# A nanobody against a grass RlpA-like protein

The target is an RlpA-like protein double-psi beta-barrel domain-containing protein from Poaceae.

Target sequence: MAKAKTAIVIVILALLQVSWATARKHGGGSGGTPAVMTVNGFEEGEEGGGAAACDGHFHSDDDLIVALSSQWYAGGKRCHKNIRITSVDTGRTVAAQVVDECDTHGGCKNNVVDSSRAVWKKLGLDTNVGVVHITWSDA

Starting nanobody, numbered sequentially along its chain: QVQLQESGGGLVQPGGSLRLSCAASGSIFRNLSFGWYRQAPGKQRELVAAITIRGRTAYADSVKGRFTISRDNAKNTVYLQMNSLKPEDTAVYYCTALDTTKGKFYWGQGTQVTVSS

Here is the predicted structure of the unmutated complex.
């Protein structure tokens, strides 16, 4: 689908959507905190590290889940809470549950949302891309 | 390998403006998304602005409305226009790039911005 016209067109969107919101705007950025999103494996035996920090369990990569950089993980205060993630490029959004820490003392970069392949798929993104800009907010 | 070189930092009074530049080389510029991080003394690095391959932008709330990221594909350069600067904007500013064809993240060396009365 041509994205743009978006509006203008078909929006099936979510079809439909296109329908046009009364004062819809593009550009200028999404609401929320900017971050880099990466791909993480949450299942046993994957490169995502050990069991998830929030609960000591492995999780399915088909769940809508994330690991947050240590500053945002906030010592576990966000455990099991949802965040809303928005692709900067497309504006698509998904809610995902925080289950893990992306430990910045263990190799994670600052300002990362390290998410399952299910999150990537829901945003319409190819996991082979590996790194993209997003914004996020508490949901 | 992507190489990033920042310039344009310096000392400025509160309310002033600066424009940071980031020259990128070593890969196809159009395949890169860019960001500006900053790190104030004693603080962690913060992503304050990002621009995608398609030119869409995002900003941290602390800079929204004052900072503008832009890119010039013909000059292989990314800019951060910083207006209405405040002492709390004092930091080292780093240009960063995401190479979506290789899944890699690159950093520049940083440029100091100091906003003082």
């Amino acid at each position: 689908m041509a994205k743009a016209k978006t509006a203008i067109v078909i929006v099936i969107l979510a079809l439909l959507q296109v329908s046009w919101a009364t004062a819809r705007k593009h550009g200028g950025g999404s609401g929320g905190t900017p971050a880099v999103m990466t791909v993480n494996g949450f299942e046993e035996g994957e490169e995502g590290g050990g069991a998830a920090a929030c609960d000591g369990h492995f999780h399915s990569d088909d769940d809508l889940i994330v690991a947050l950089s240590s500053q945002w993980y906030a010592g576990g205060k966000r455990c099991h809470k949802n965040i809303r993630i928005t692709s900067v490029d497309t504006g698509r959004t998904v809610a995902a549950q925080v289950v893990d820490e992306c430990d910045t003392h263990g190799g994670c970069k600052n300002n990362v949302v390290d998410s399952s392949r299910a999150v990537w798929k829901k945003l319409g993104l190819d996991t082979n891309v590996g790194v993209v800009h997003i914004t996020w907010s508490d949901a | 390998q992507v190489q990033l070189q920042e310039s344009g930092g310096g000392l400025v009074q509160p309310g002033g403006s600066l424009r940071l530049s980031c020259a990128a080389s070593g890969s196809i510029f159009r395949n890169l998304s860019f960001g500006w991080y900053r790190q104030a003394p004693g603080k962690q690095r913060e992503l304050v602005a990002a621009i995608t391959i398609r030119g869409r932008t995002a900003y941290a709330d602390s800079v929204k409305g004052r900072f503008t990221i832009s890119r010039d594909n013909a000059k292989n350069t990314v800019y951060l226009q910083m207006n209405s600067l405040k002492p709390e904007d004092t930091a080292v500013y780093y240009c960063t790039a995401l190479d979506t064809t290789k899944g890699k993240f690159y950093w520049g060396q940083g440029t100091q911005v100091t906003v003082s009365s």

Every structure here, and every verdict on whether an edit helps, hurts or preserves binding, is computed rather than measured.

## CDR3 and the target's valines

The first candidate carries p.Thr57Leu + p.Leu98Asp + p.Gly103Ser. In the starting nanobody, Thr57 shares a backbone hydrogen bond with target Gly29, Leu98 rests on target Val36, Val131, Val132 and His133, and Gly103 grazes target Val129 and Val131. Predicted affinity falls sharply. No reliable binding mode emerges, plausibly because burying a carboxylate among valines is costly, although the other edits may contribute. The starting design remains the template, the best design so far and the basis for the next candidate.

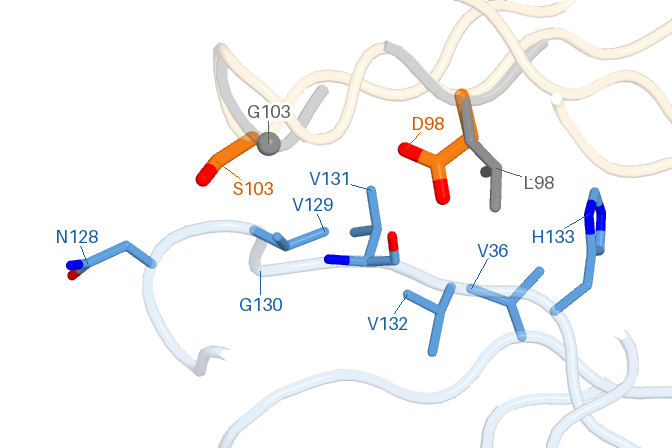
Edits p.Leu98Asp + p.Gly103Ser overlaid on the template's pose near target Val36, Val129 and Val131, with old side chains gray, new ones orange and target residues blue. Only one of the repeated predictions is pictured each time, with dashes for its possible hydrogen bonds; the description keeps to bonds found in a majority of the models.

Next comes p.Thr100Gln + p.Phe105Glu. Thr100 touches target Val129, while Phe105 lies against target Val36 and Lys109. The modelled interaction gets stronger, and this candidate becomes the template. Gln100 keeps the valine contact and hydrogen-bonds to the backbone of target Val131, Glu105 forms a salt bridge with Lys109, and binder Gln44 now meets target Asn110. Either new polar pairing could explain the gain.

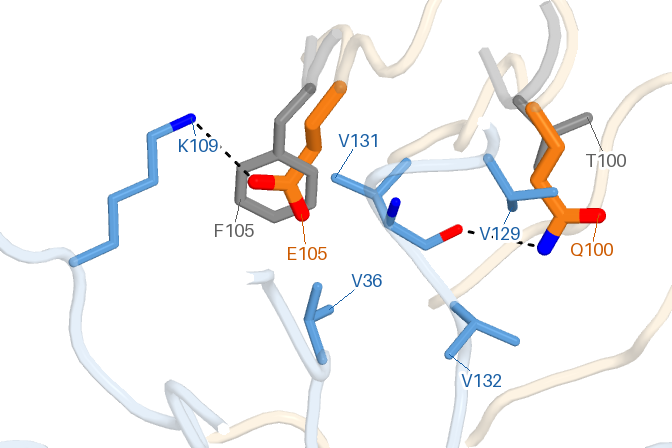
Edits p.Thr100Gln + p.Phe105Glu with target Lys109, Val129 and Val131.

## CDR1 and CDR2 beside target His133 and Asp89

In p.Ser33His + p.Thr57Tyr, the outgoing serine hydrogen-bonds to target His133, and the threonine pairs backbone to backbone with target Ser30. The calculation strongly disfavors this candidate. His33 touches target Asp89 instead of His133, and binder Arg56 loses its bond to the Asp89 backbone. Tyr57 adds contacts with target Gly27 to Gly29, but that probably flexible stretch may offer little compensation.

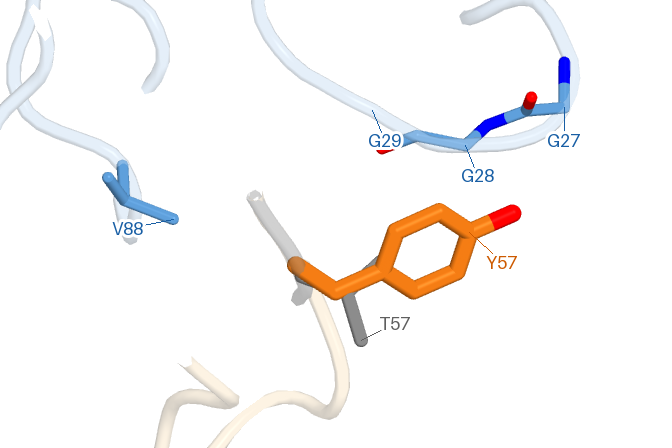
Edit p.Thr57Tyr with target Gly27, Gly28 and Gly29.

The pair p.Ser33Glu + p.Arg56Lys replaces the same serine, along with an arginine that lies against target Val88 and Asp89 and bonds to the latter's backbone. Predicted affinity rises, and both edits enter the template. Glu33 presses against target His133, hydrogen-bonding to its side chain and backbone. Lys56 preserves the packing, while binder Arg54 takes over the bond to the Asp89 backbone. An acid beside histidine is a plausible benefit, though its effect is not isolated.

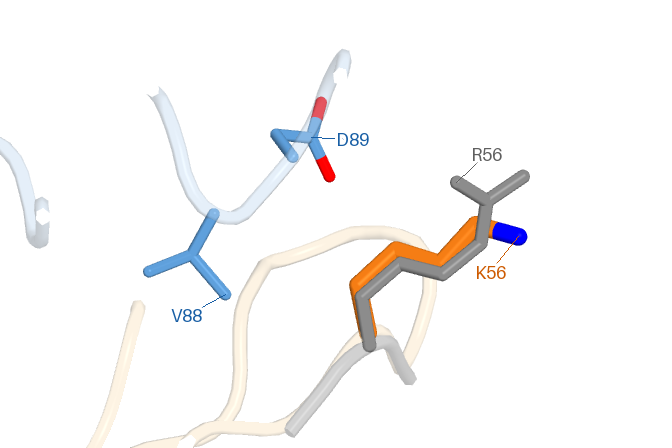
Edit p.Arg56Lys with target Val88 and Asp89.

With p.Gly35Ala + p.Ala50Val + p.Arg54Lys, two small residues grow: Gly35, which skims target His133, and Ala50, which sits against it. Arg54 holds target Asp89 through packing, a salt bridge and a bond to its backbone. The modelled interaction gets weaker. Lys54 keeps the salt bridge but lacks that backbone bond, and binder Glu33 loses its bond to the His133 backbone. Framework contacts also shift around target Ser30, Asn110 and Asn111. Crowding near the histidine or loss of arginine's extra hydrogen-bond donors could be responsible.

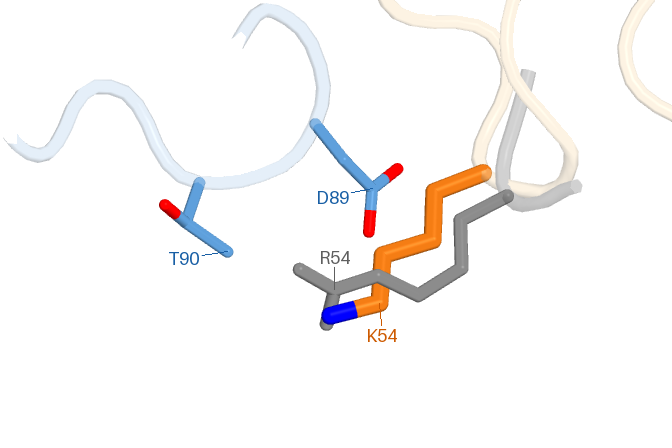
Edit p.Arg54Lys with target Asp89 and Thr90.

## The hydrophobic patch and its rim

Candidate p.Tyr59Arg + p.Leu98Asp changes a tyrosine that brushes target Gly32 and Pro34, and the leucine seated on the target's valines. Predicted affinity drops steeply. The nanobody cannot be placed with confidence, as in the earlier candidate with Asp98, which strengthens the suspicion that this patch rejects charge.

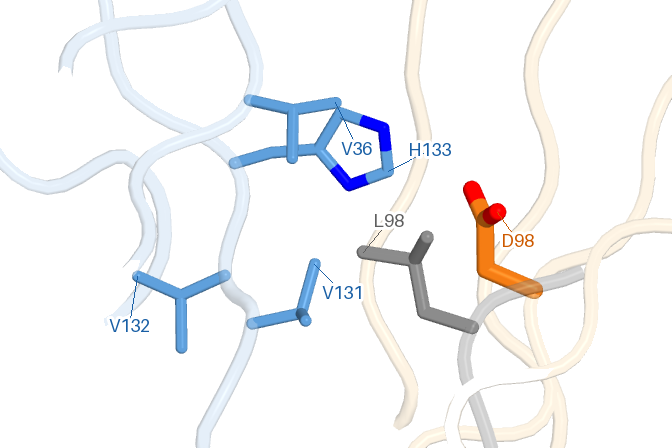
Edit p.Leu98Asp with target Val36, Val131, Val132 and His133.

The edits p.Glu33Asp + p.Gln100His alter the residues bonded to target His133 and the Val131 backbone, respectively. The modelled interaction is about as strong as before, and the template stays. Asp33 scarcely reaches the histidine, and His100 keeps only the packing against target Val129. Those hydrogen bonds therefore seem dispensable; negative charge at binder position 33 may matter more than exact geometry.

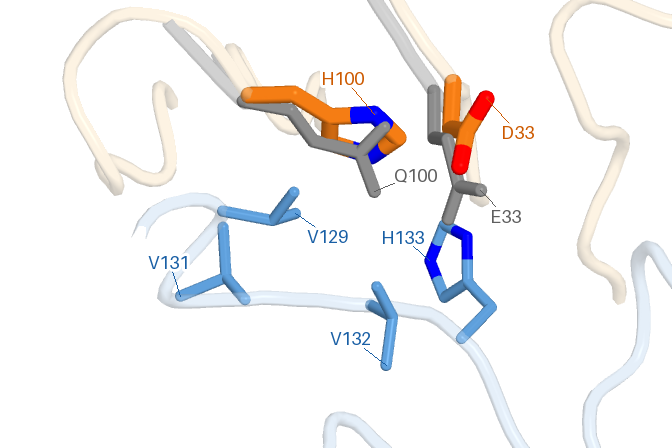
Edits p.Glu33Asp + p.Gln100His with target Val129, Val131 and His133.

## CDR2 and the target's Asp89 loop

In p.Thr52Ala + p.Tyr59Phe, two hydroxyls disappear. Thr52 contacts target Val88 and Asp89 and hydrogen-bonds to the latter, while Tyr59 lightly touches target Gly32 and Pro34. Predicted affinity holds roughly level, and neither edit is kept. Ala52 retains the packing, Phe59 remains peripheral, and a new bond from the backbone of binder Arg54 to Asp89 may offset the lost one.

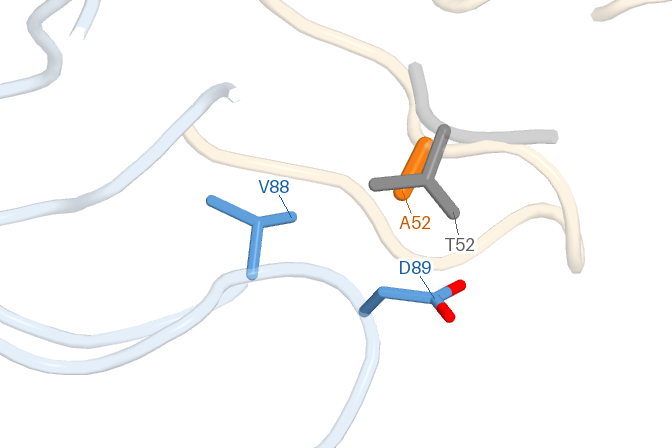
Edit p.Thr52Ala with target Val88 and Asp89.

The combination p.Asn31Thr + p.Thr52Ser + p.Ile53Ser revisits that threonine. Asn31 has no lasting target contact, and Ile53 only grazes target Asp89. The calculation favors this candidate, making it the template. Ser52 still touches and hydrogen-bonds to Asp89 but leaves target Val88, while Thr31 and Ser53 have no steady partners. These contacts do not explain the gain.

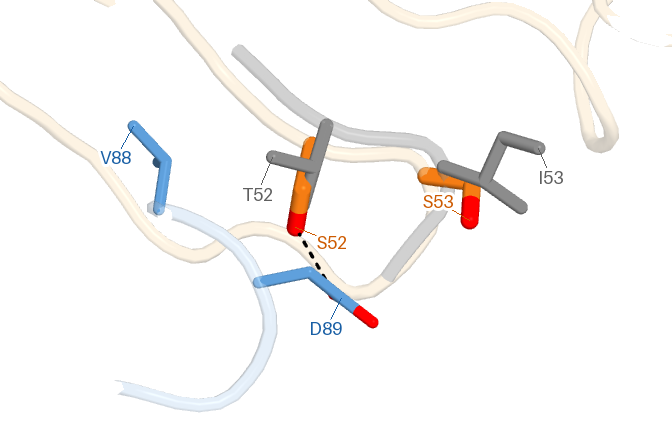
Edits p.Thr52Ser + p.Ile53Ser with target Val88 and Asp89.

## The centre of the binding face

Candidate p.Thr57Asn + p.Tyr59Phe + p.Leu98Arg changes two marginal contacts, Thr57 near target Val88 and Tyr59 near target Pro34, plus the leucine on the valine patch. The modelled interaction gets much weaker. The nanobody docks differently, and none of the new residues engages the target steadily. Since Phe59 was tolerated earlier, a long, charged arginine facing valines is the likeliest cause.

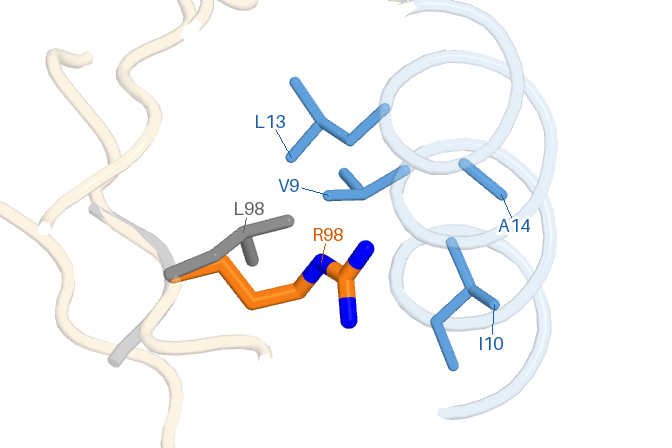
Edit p.Leu98Arg, with the template overlaid on the candidate's pose, near target Val9, Ile10, Leu13 and Ala14.

Two glycines change in p.Gly35Asp + p.Gly103Pro. The first skims target His133, and the second target Val129, Gly130 and Val131. Predicted affinity falls far below the template's. No dependable arrangement is found, perhaps because aspartate lacks room or proline distorts the CDR3 backbone.

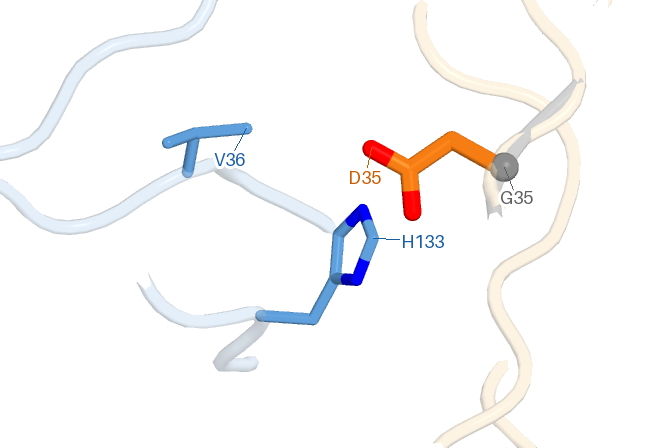
Edit p.Gly35Asp overlaid on the template's pose, with target Val36 and His133.

In p.Glu33Met + p.Ser52Lys + p.Gly103Val, the outgoing residues are the hydrogen-bond partners of target His133 and Asp89, and the glycine beside target Gly130. This candidate is heavily disfavored by the calculation. Its placement is uncertain, so lost polar pairings and added bulk are only possible explanations.

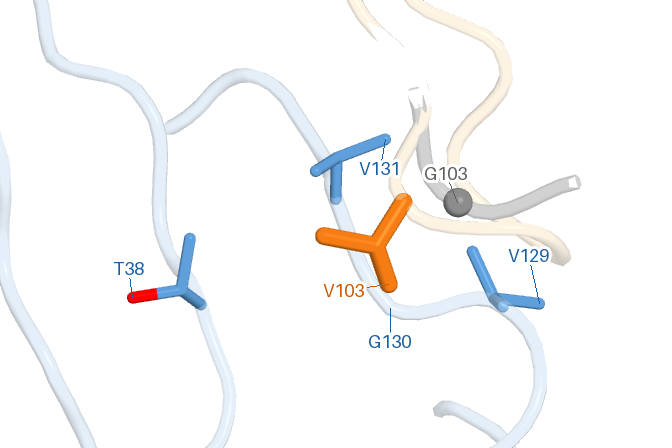
Edit p.Gly103Val overlaid on the template's pose, with target Val129, Gly130 and Val131.

The set p.Glu33Ser + p.Leu98Ile + p.Gln100Leu replaces the acid at target His133, the leucine on the valines and the glutamine bonded to target Val131. The modelled interaction weakens greatly. Yet Ser33 still hydrogen-bonds to His133, Ile98 touches the same residues as leucine, and Leu100 lies against target Val129 and Val132. The bonds to the target backbone vanish, but losing them was tolerated before, so the missing charge or a poorer fit of the new hydrophobic side chains seems more likely.

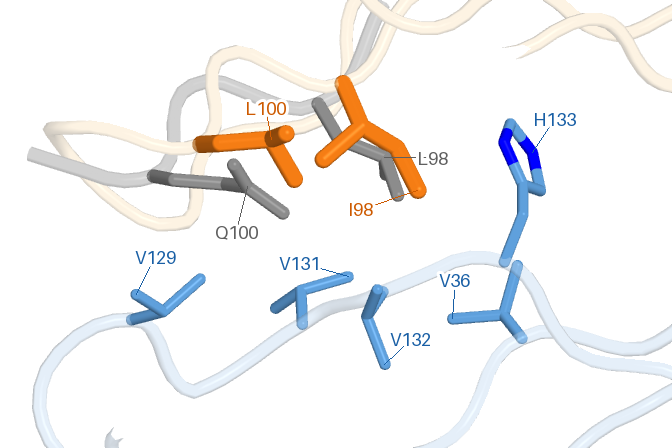
Edits p.Leu98Ile + p.Gln100Leu with target Val36, Val129 and Val132.

With p.Phe34Thr + p.Leu98Arg, a phenylalanine that just reaches target His133 changes alongside the leucine covering the valines. There is a large fall in predicted affinity. The nanobody again settles differently, with neither new residue in stable contact. Arg98 is the recurring suspect, though removing Phe34 could also disturb the nanobody's core.

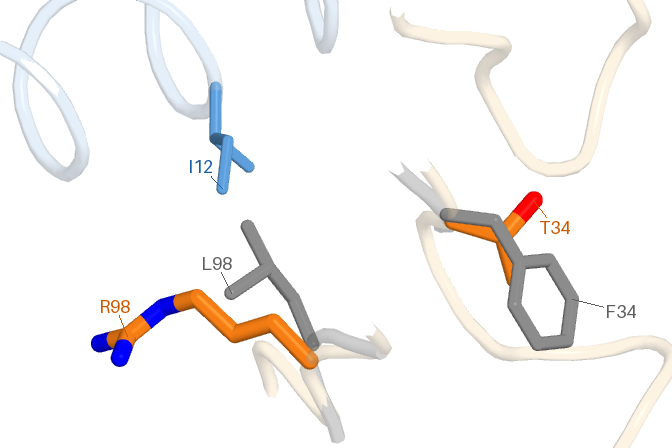
Edits p.Phe34Thr + p.Leu98Arg, with the template overlaid on the candidate's pose, and target Ile12.

Candidate p.Gly35Thr + p.Ser52Asn enlarges the glycine near target His133 and the serine bonded to target Asp89. The calculation disfavors it by a wide margin. No trustworthy complex results; either position may lack room for a larger side chain.

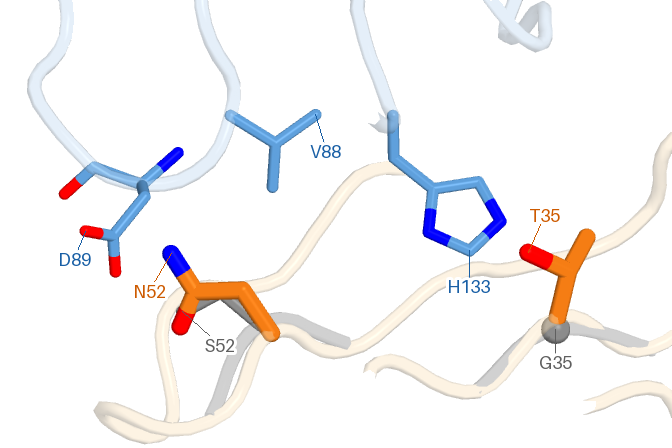
Edits p.Gly35Thr + p.Ser52Asn overlaid on the template's pose, with target Val88, Asp89 and His133.

## The whole interface

The best design carries p.Asn31Thr + p.Ser33Glu + p.Thr52Ser + p.Ile53Ser + p.Arg56Lys + p.Thr100Gln + p.Phe105Glu. Its interface is modelled with confidence, and its predicted binding is far stronger than the starting nanobody's.

Final sequence: QVQLQESGGGLVQPGGSLRLSCAASGSIFRTLEFGWYRQAPGKQRELVAAISSRGKTAYADSVKGRFTISRDNAKNTVYLQMNSLKPEDTAVYYCTALDQTKGKEYWGQGTQVTVSS

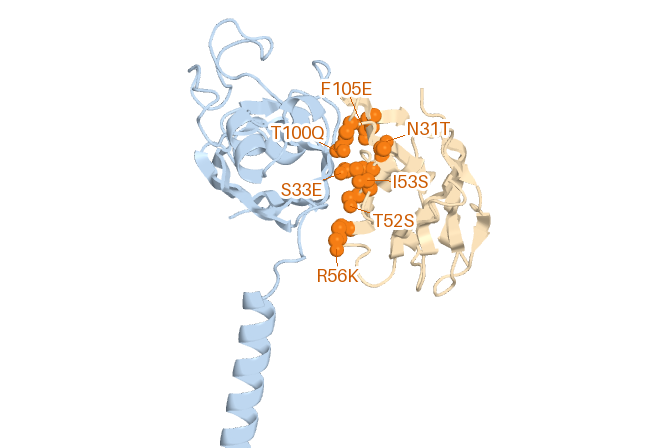
The final complex, with the target pale blue, the binder pale orange and side chains that differ from the start as orange spheres.

The predictions favor a hydrophobic anchor with polar partners around it. Binder Leu98 covers target Val36, Val131, Val132 and His133, flanked by an acid at position 33 for the histidine, a polar residue at 100 beside target Val129, and glutamate at 105 for target Lys109. At target Val88 and Asp89, they favor a small binder residue at 52 with Arg54 and Lys56. Framework residues Tyr37, Gln44, Arg45 and Leu47 extend the interface to target Asn110, Asn111, Pro34 and Ala35.

The changes to avoid in the binder are charge at 98, loss of the acid at 33, larger side chains at 52, and replacement of Gly35, Thr57 or Gly103. Each was tried only alongside other edits, so these cautions remain inferences from recurring patterns.